# Fitting a nanobody to a Bacteroidota cAMP-binding domain

This site posed a problem of mixed chemistry: a binder had to cover aromatic rings and methionines while accommodating the acidic and polar groups beside them. The target was a Bacteroidota cAMP-binding domain, from CRP or a regulatory subunit of cAMP-dependent protein kinases. All structures and binding outcomes here were computed, not measured.

Target sequence: MAKELIDHFRNYIALDTEEAEQIMGFFQSKNCRKREELVATGTKSKFHFFVVKGCLRMFFTDQKGNEQTIQFAIENWWLTDYFAFENQMTMGFTIQALEQTNVFQITYKDQEKLLKQFPKLERYFRLIYQRAYSASQLRTKYFYDFSREEFYHHFNDNFPEFTRRIPQHILASFLNMTPEYLSEIKSKKRS

Starting nanobody: QVQLVESGGGSVQAGGSLRLSCAASGSISSFAIAGWFRQAPGKEREGVAALLIKSGILYYANSVKGRFTVSLDNAKNTVYLQMNSLKPEDTALYYCAAGGLGAYVTGRRSAMDYWGQGTQVTVSA

Backbone model:
Amino acid sequence: MAKELIDHFRNYIALDTEEAEQIMGFFQSKNCRKREELVATGTKSKFHFFVVKGCLRMFFTDQKGNEQTIQFAIENWWLTDYFAFENQMTMGFTIQALEQTNVFQITYKDQEKLLKQFPKLERYFRLIYQRAYSASQLRTKYFYDFSREEFYHHFNDNFPEFTRRIPQHILASFLNMTPEYLSEIKSKKRS
Amino acid sequence: QVQLVESGGGSVQAGGSLRLSCAASGSISSFAIAGWFRQAPGKEREGVAALLIKSGILYYANSVKGRFTVSLDNAKNTVYLQMNSLKPEDTALYYCAAGGLGAYVTGRRSAMDYWGQGTQVTVSA
Repeated sequence: MAKELIDHFRNYIALDTEEAEQIMGFFQSKNCRKREELVATGTKSKFHFFVVKGCLRMFFTDQKGNEQTIQFAIENWWLTDYFAFENQMTMGFTIQALEQTNVFQITYKDQEKLLKQFPKLERYFRLIYQRAYSASQLRTKYFYDFSREEFYHHFNDNFPEFTRRIPQHILASFLNMTPEYLSEIKSKKRS
Repeated sequence: QVQLVESGGGSVQAGGSLRLSCAASGSISSFAIAGWFRQAPGKEREGVAALLIKSGILYYANSVKGRFTVSLDNAKNTVYLQMNSLKPEDTALYYCAAGGLGAYVTGRRSAMDYWGQGTQVTVSA
């Protein structure tokens, strides 16, 4: 459990054993069941989550009552509503486990203390946020460049294990299409 | 440049109501998020309420949930804060703010691109 987070930090920064032990003292471990809501829209933003094993999604419910999935997080990924977390506001989204999931979680105040005590983690978070932002920019570009069918094929070709792991109705939500249309696309032959 | 101008501040008794307005000189619909922050004497500036402009997703500080409502009038290019059941603890200088998606960039502090000058709200016991 602690090994996964420390190993992920070590991909970006040097940490000795004593530092690693001290850093892990800032985090709580949490086990989540399939479909468990870690935090619901309109409730207090409390935690920044790191996925040790499993899968989270973040979604909102639109005015028509449809769930709109805007982000996933799998192993070694961070997830929260960053605006709510930074400003200590209520959540604008719901975060839900899509399968049995283990996370580490840290409060805003403890994260601020962590970064003061271990300034090299500022570099770590900058680098992972840059990677996350780059992925978001690319997703945005794909919505402009591709039809939804083309986007599915491009996404599936680059992330096949991920697309098989996600329930179809949730994947359809993420791609902004109906589950029926996604089924149709998956059954078609490509030219 | 976009300018944000707040109005509607003033003095009220506890339990009273006020409505703050924030008029934008440019199109507010060009931003991702708009909202309200406040700073009480001797305290750090804190978020009060915010709204994602296109989706309508709402954010509220825990201390104001259920009492305050943020809204947007696109036609008037104005963001409102309806403040009900006011408490002395709500006394502060209230700022309107707006920003692009970069306002979600994680780090030590929230980054809104534009801020108003602030309007004072005073709630007496």

Numbering is sequential along each chain, not by an antibody scheme. Each mutant was made from the template, the best design so far.

## 1. I33A+L52K+I57V+S110I

This mutant, modelled against the target, lost affinity. In the template, binder Ile33 in CDR1 lay against target Phe83, and binder Ile57 in CDR2 covered target Phe60, Gly92 and Phe93. Binder Leu52 and Ser110 had no consistent contacts. The mutant could not be placed reliably; shortening the isoleucines may have cost hydrophobic packing, but no replacement was isolated.

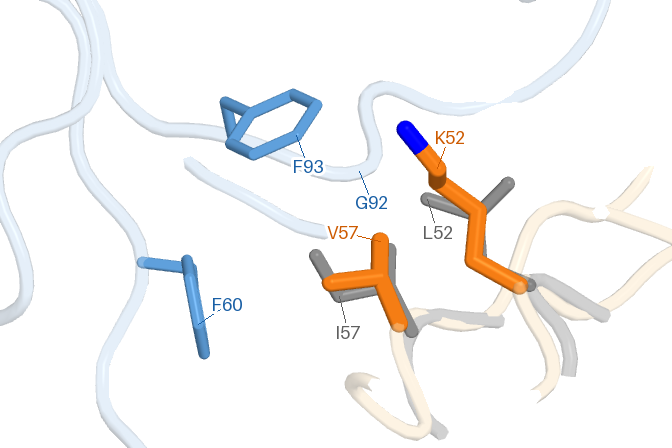
I57V and L52K near target Phe60, Gly92 and Phe93, with old side chains gray, new ones orange and target residues blue. The close-ups each come from a single predicted structure, whose polar contacts are dashed; some don't hold up in repeat predictions, and the text doesn't count them.

## 2. I33Y

With I33Y, predicted binding got worse. Binder Ile33 had rested on target Phe83, and no dependable pose emerged with tyrosine. Its larger ring perhaps did not fit a space suited to a branched aliphatic chain.

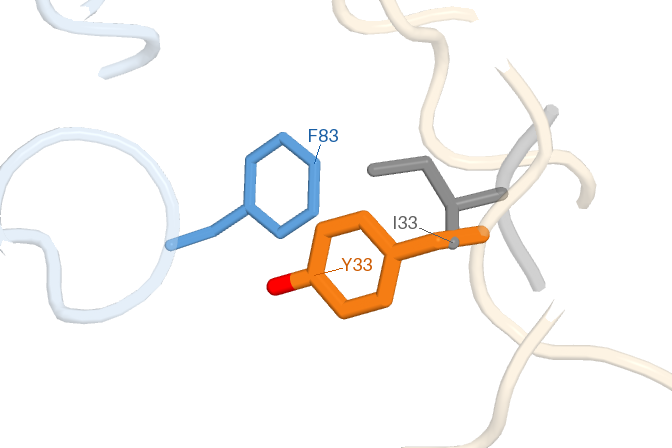
I33Y beside target Phe83.

## 3. L58I

The L58I mutant was expected to bind less tightly than the template. Binder Leu58 in CDR2 had only grazed target Met91 and Gly92, and the mutant's placement was uncertain. Branching nearer the backbone might have disturbed the binder locally, but the contacts did not explain the loss.

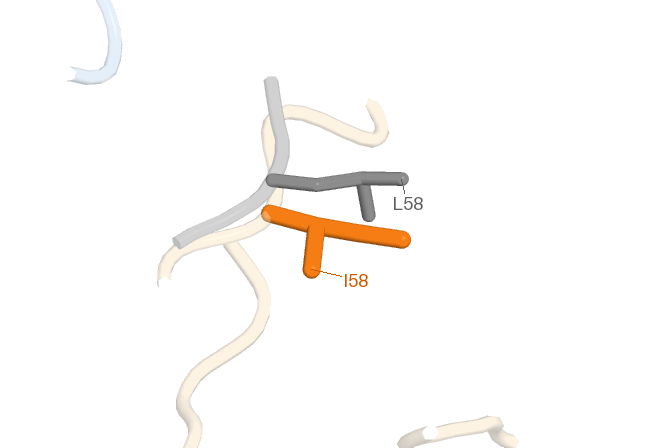
L58I, with no target residue close enough to draw.

## 4. I57K+L58F+A103V+S110I

This combination showed a computed loss in affinity, and its pose was unresolved. Lysine put a charge where binder Ile57 had met target Phe60 and Phe93, a plausible penalty. However, binder Leu58 and Ala103, which had skimmed the target, also became bulkier, so the cause remained open.

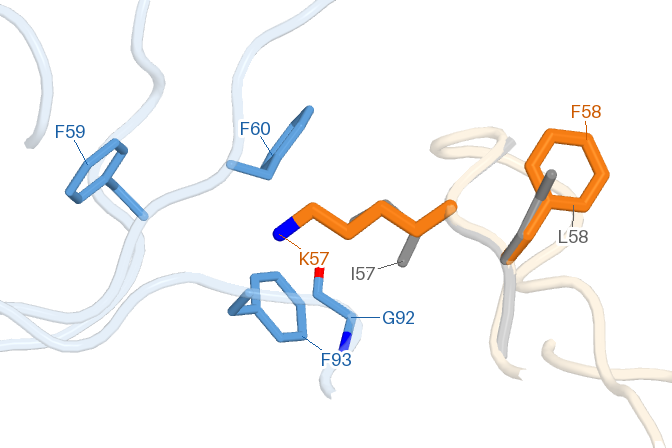
I57K and L58F laid onto the template's pose, near target Phe59, Phe60, Gly92 and Phe93.

## 5. L101K

For L101K, predicted binding got better. Binder Leu101 in CDR3 had lacked a steady partner, whereas lysine just reached target Thr140. A long chain with a polar tip may have suited this helix better, though the contact was marginal. This mutant became the template.

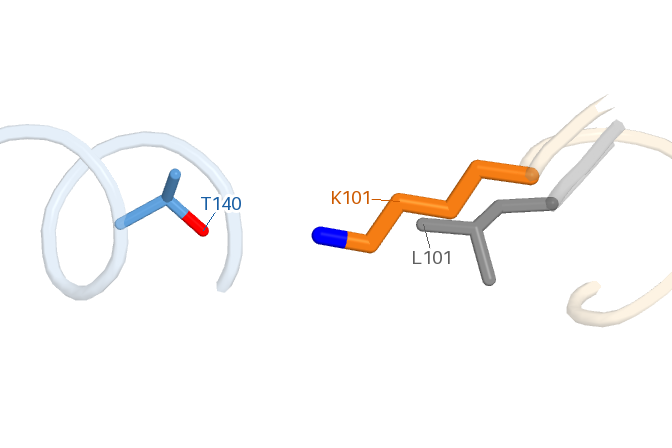
L101K beside target Thr140.

## 6. I33V+Y59F+Y104W+R109W

This mutant was predicted to bind far less tightly than the template, and gave no reliable pose. Binder Tyr59 in CDR2 had hydrogen-bonded to target Asp81, which a phenylalanine side chain cannot do. Binder Ile33 and Tyr104, both against target Phe83, changed size too, so the missing hydroxyl was only one possible cause.

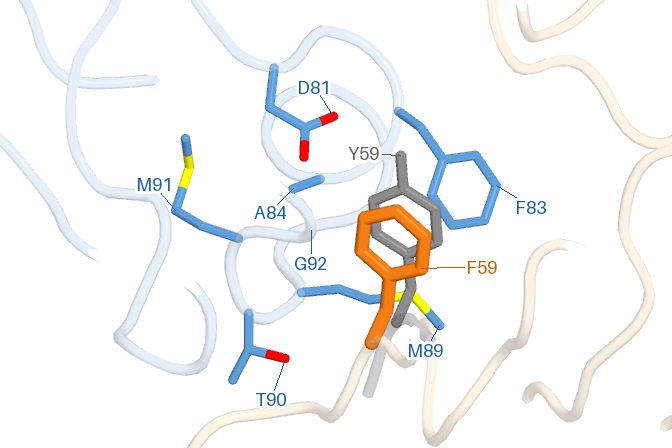
Y59F among target Asp81, Phe83, Ala84 and Met89 through Gly92.

## 7. I33S+I57V

Modelled against the target, this pair suffered a large loss in affinity. Its binding geometry was uncertain. Both binder isoleucines had met target phenylalanines, and shrinking them while making position 33 polar probably removed useful nonpolar surface.

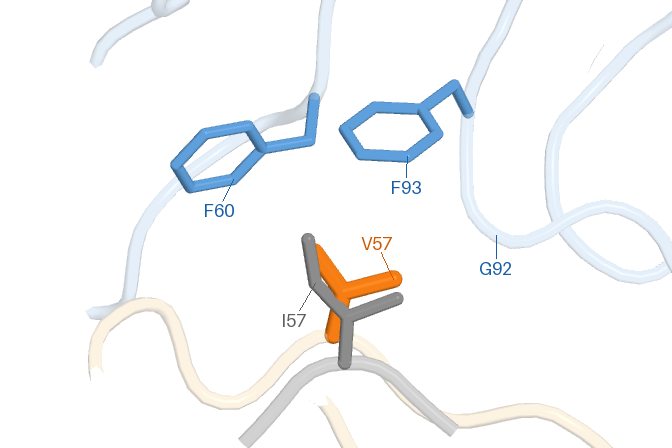
I57V near target Phe60, Gly92 and Phe93.

## 8. F31L+L58Q+Y104F+R109K

With these replacements, predicted binding improved. In CDR3, binder Phe104 kept the tyrosine's contacts with target Phe83 and Phe93, suggesting that the hydroxyl was dispensable. Binder Gln58 brushed target Gly92, binder Lys109 grazed target Asn87 as arginine had, and binder position 31 still had no steady partner. No new contact explained the gain. All four replacements were carried forward.

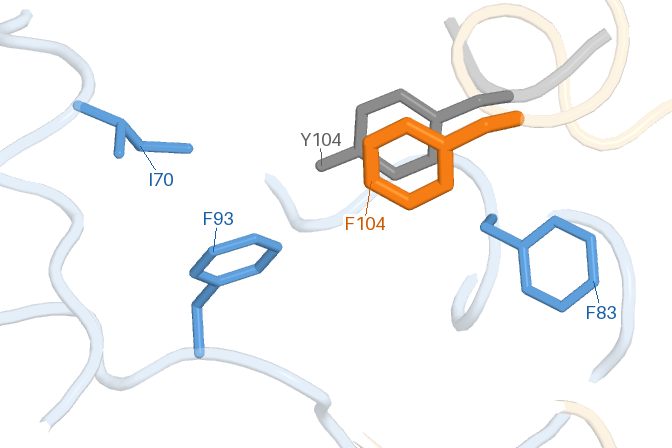
Y104F near target Ile70, Phe83 and Phe93.

## 9. Y59K

The Y59K mutant was expected to bind much less tightly than the template. Besides bonding to target Asp81, binder Tyr59 had nestled against target Phe83, Ala84, Met89, Met91 and Gly92. Lysine could in principle pair with aspartate, but no convincing pose emerged, suggesting that charge could not substitute for the broad ring.

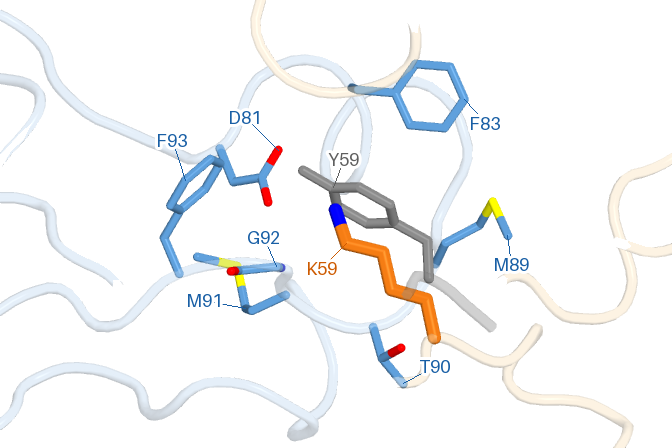
Y59K among target Asp81, Phe83 and Met89 through Phe93.

## 10. Y59V+G107N

This pair showed a large computed loss in affinity and could not be positioned with confidence. Valine removed the ring and hydroxyl of binder Tyr59. Asparagine added a side chain at binder Gly107 in CDR3, whose backbone had hydrogen-bonded to target Asn87. Either could have contributed.

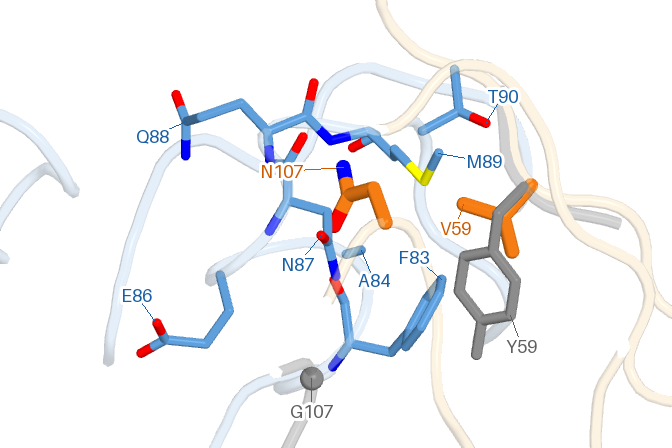
Y59V and G107N laid onto the template's pose, near target Phe83, Ala84 and Glu86 through Thr90.

## 11. V105E

When it came to V105E, predicted binding got better. Binder Val105 in CDR3 had only brushed target Tyr82; glutamate hydrogen-bonded to target Ser136, and binder Lys101 gained a hydrogen bond to target Thr140. The longer, polar chain apparently reached a helix hydroxyl that valine could not use. V105E joined the template.

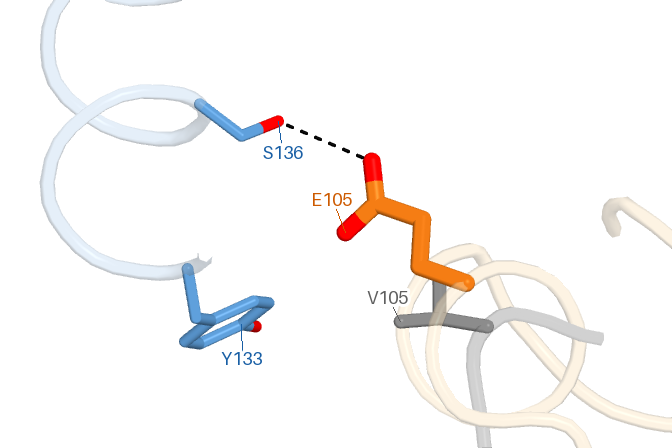
V105E near target Tyr133 and Ser136.

## 12. I53V

The I53V mutant was predicted to bind about as well as the template. Neither side chain at this CDR2 position engaged the target consistently, so losing a methyl group presumably mattered little. The template kept Ile53.

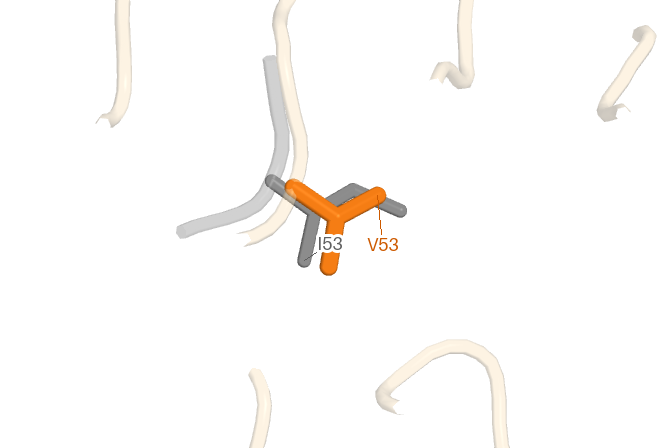
I53V, with no target residue near enough to show.

## 13. E105A+A111S

This mutant, modelled against the target, lost affinity. Binder Ala105 merely grazed target Tyr82, and the bond to target Ser136 vanished, as did that between binder Lys101 and target Thr140. New packing of binder Arg108 against target Glu86 apparently did not compensate. Binder position 111 had no steady contact either way, making E105A the likelier cause.

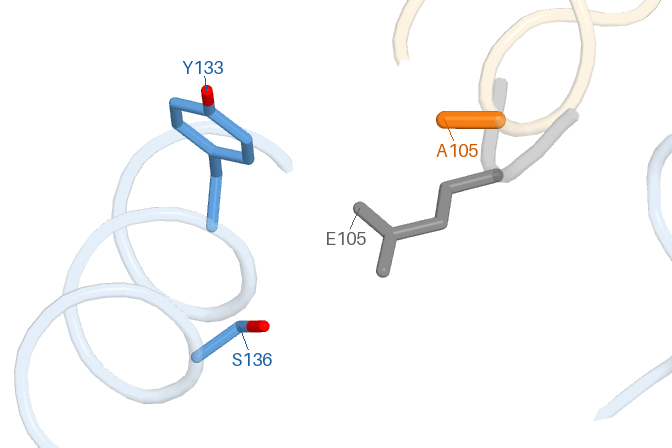
E105A near target Tyr133 and Ser136.

## 14. Y59V

With Y59V alone, predicted binding got far worse, and no trustworthy pose remained. Valine was probably too short to span the target surface from Phe83 to Met89, and could not hydrogen-bond to target Asp81. This replacement thus sufficed for a large loss without G107N.

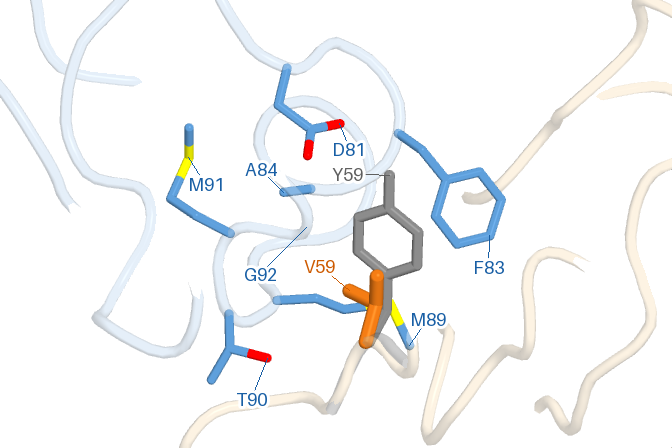
Y59V laid onto the template's pose, among target Asp81, Phe83, Ala84 and Met89 through Gly92.

## 15. S55T+D113Q

This mutant was expected to bind more tightly than the template. Binder Ser55 in CDR2 had scarcely reached target Phe60, whereas threonine packed against it, plausibly through its extra methyl group. Binder position 113 remained without a steady partner, and binder Met112 lost its packing against target Phe83. Neither replacement was tested alone, and both were kept.

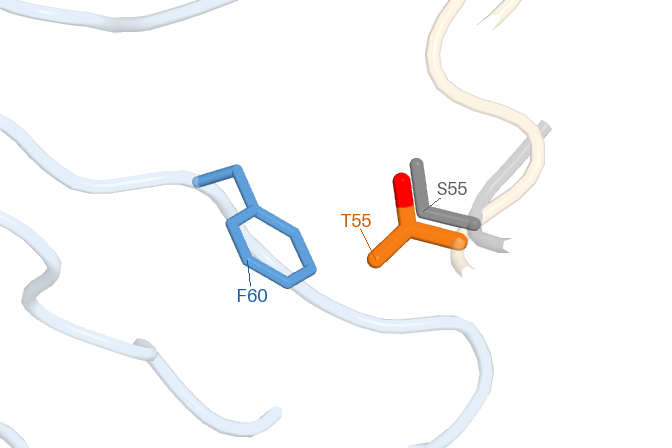
S55T beside target Phe60.

## 16. L52N+T106D+G107A+R108L

This combination showed a large computed loss in affinity, with no reliable placement. Binder Leu52, by now resting on target Phe93, became polar. In CDR3, binder Asp106 risked repelling target Glu86, Ala107 may have strained the backbone that bonded to target Asn87, and Leu108 replaced an arginine skimming target Tyr129. These effects could not be separated.

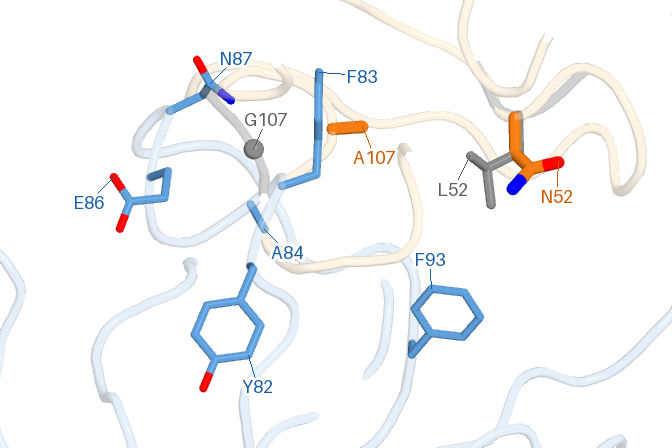
G107A and L52N laid onto the template's pose, near target Tyr82, Phe83, Ala84, Glu86, Asn87 and Phe93.

## The final design and what the target wants

The best design was mutant 15, carrying F31L+S55T+L58Q+L101K+Y104F+V105E+R109K+D113Q. It was predicted to bind far better than the starting nanobody, with a confidently modelled interface.

Final sequence: QVQLVESGGGSVQAGGSLRLSCAASGSISSLAIAGWFRQAPGKEREGVAALLIKTGIQYYANSVKGRFTVSLDNAKNTVYLQMNSLKPEDTALYYCAAGGKGAFETGRKSAMQYWGQGTQVTVSA

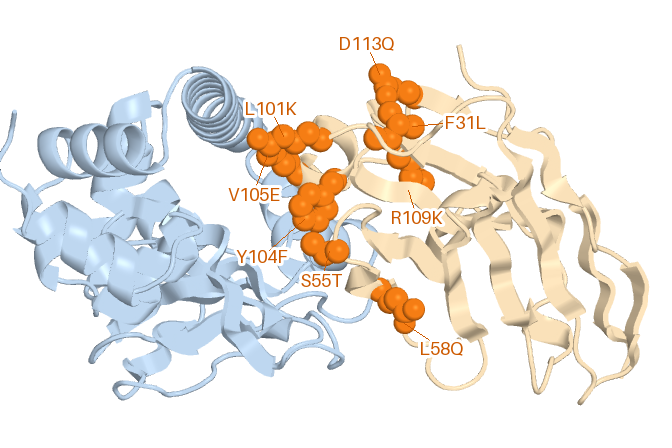
The final complex, with the target pale blue, the binder pale orange and side chains that differ from the start as orange spheres.

The predictions favored nonpolar cover for target Phe60, Phe83 and Phe93, supplied by binder Ile33, Ala50, Leu52, Thr55, Ile57 and Phe104. They favored tyrosine at binder position 59, combining ring packing with a hydrogen bond to target Asp81.

Around that core they favored long polar chains, binder Lys101 and Glu105, facing target Ser136 and Thr140. Binder Gly107 bonded to target Asn87 through its backbone. Framework Tyr60, Asn62 and Lys65 engaged target Thr90, Lys44 and Gly42, but were never varied.

On these predictions, the changes to avoid were lysine or valine at binder position 59, tyrosine at 33 and isoleucine at 58. With less certainty, because the evidence came from combined replacements, they also argued against removing binder Glu105, or making binder Ile33, Leu52 and Ile57 smaller or more polar.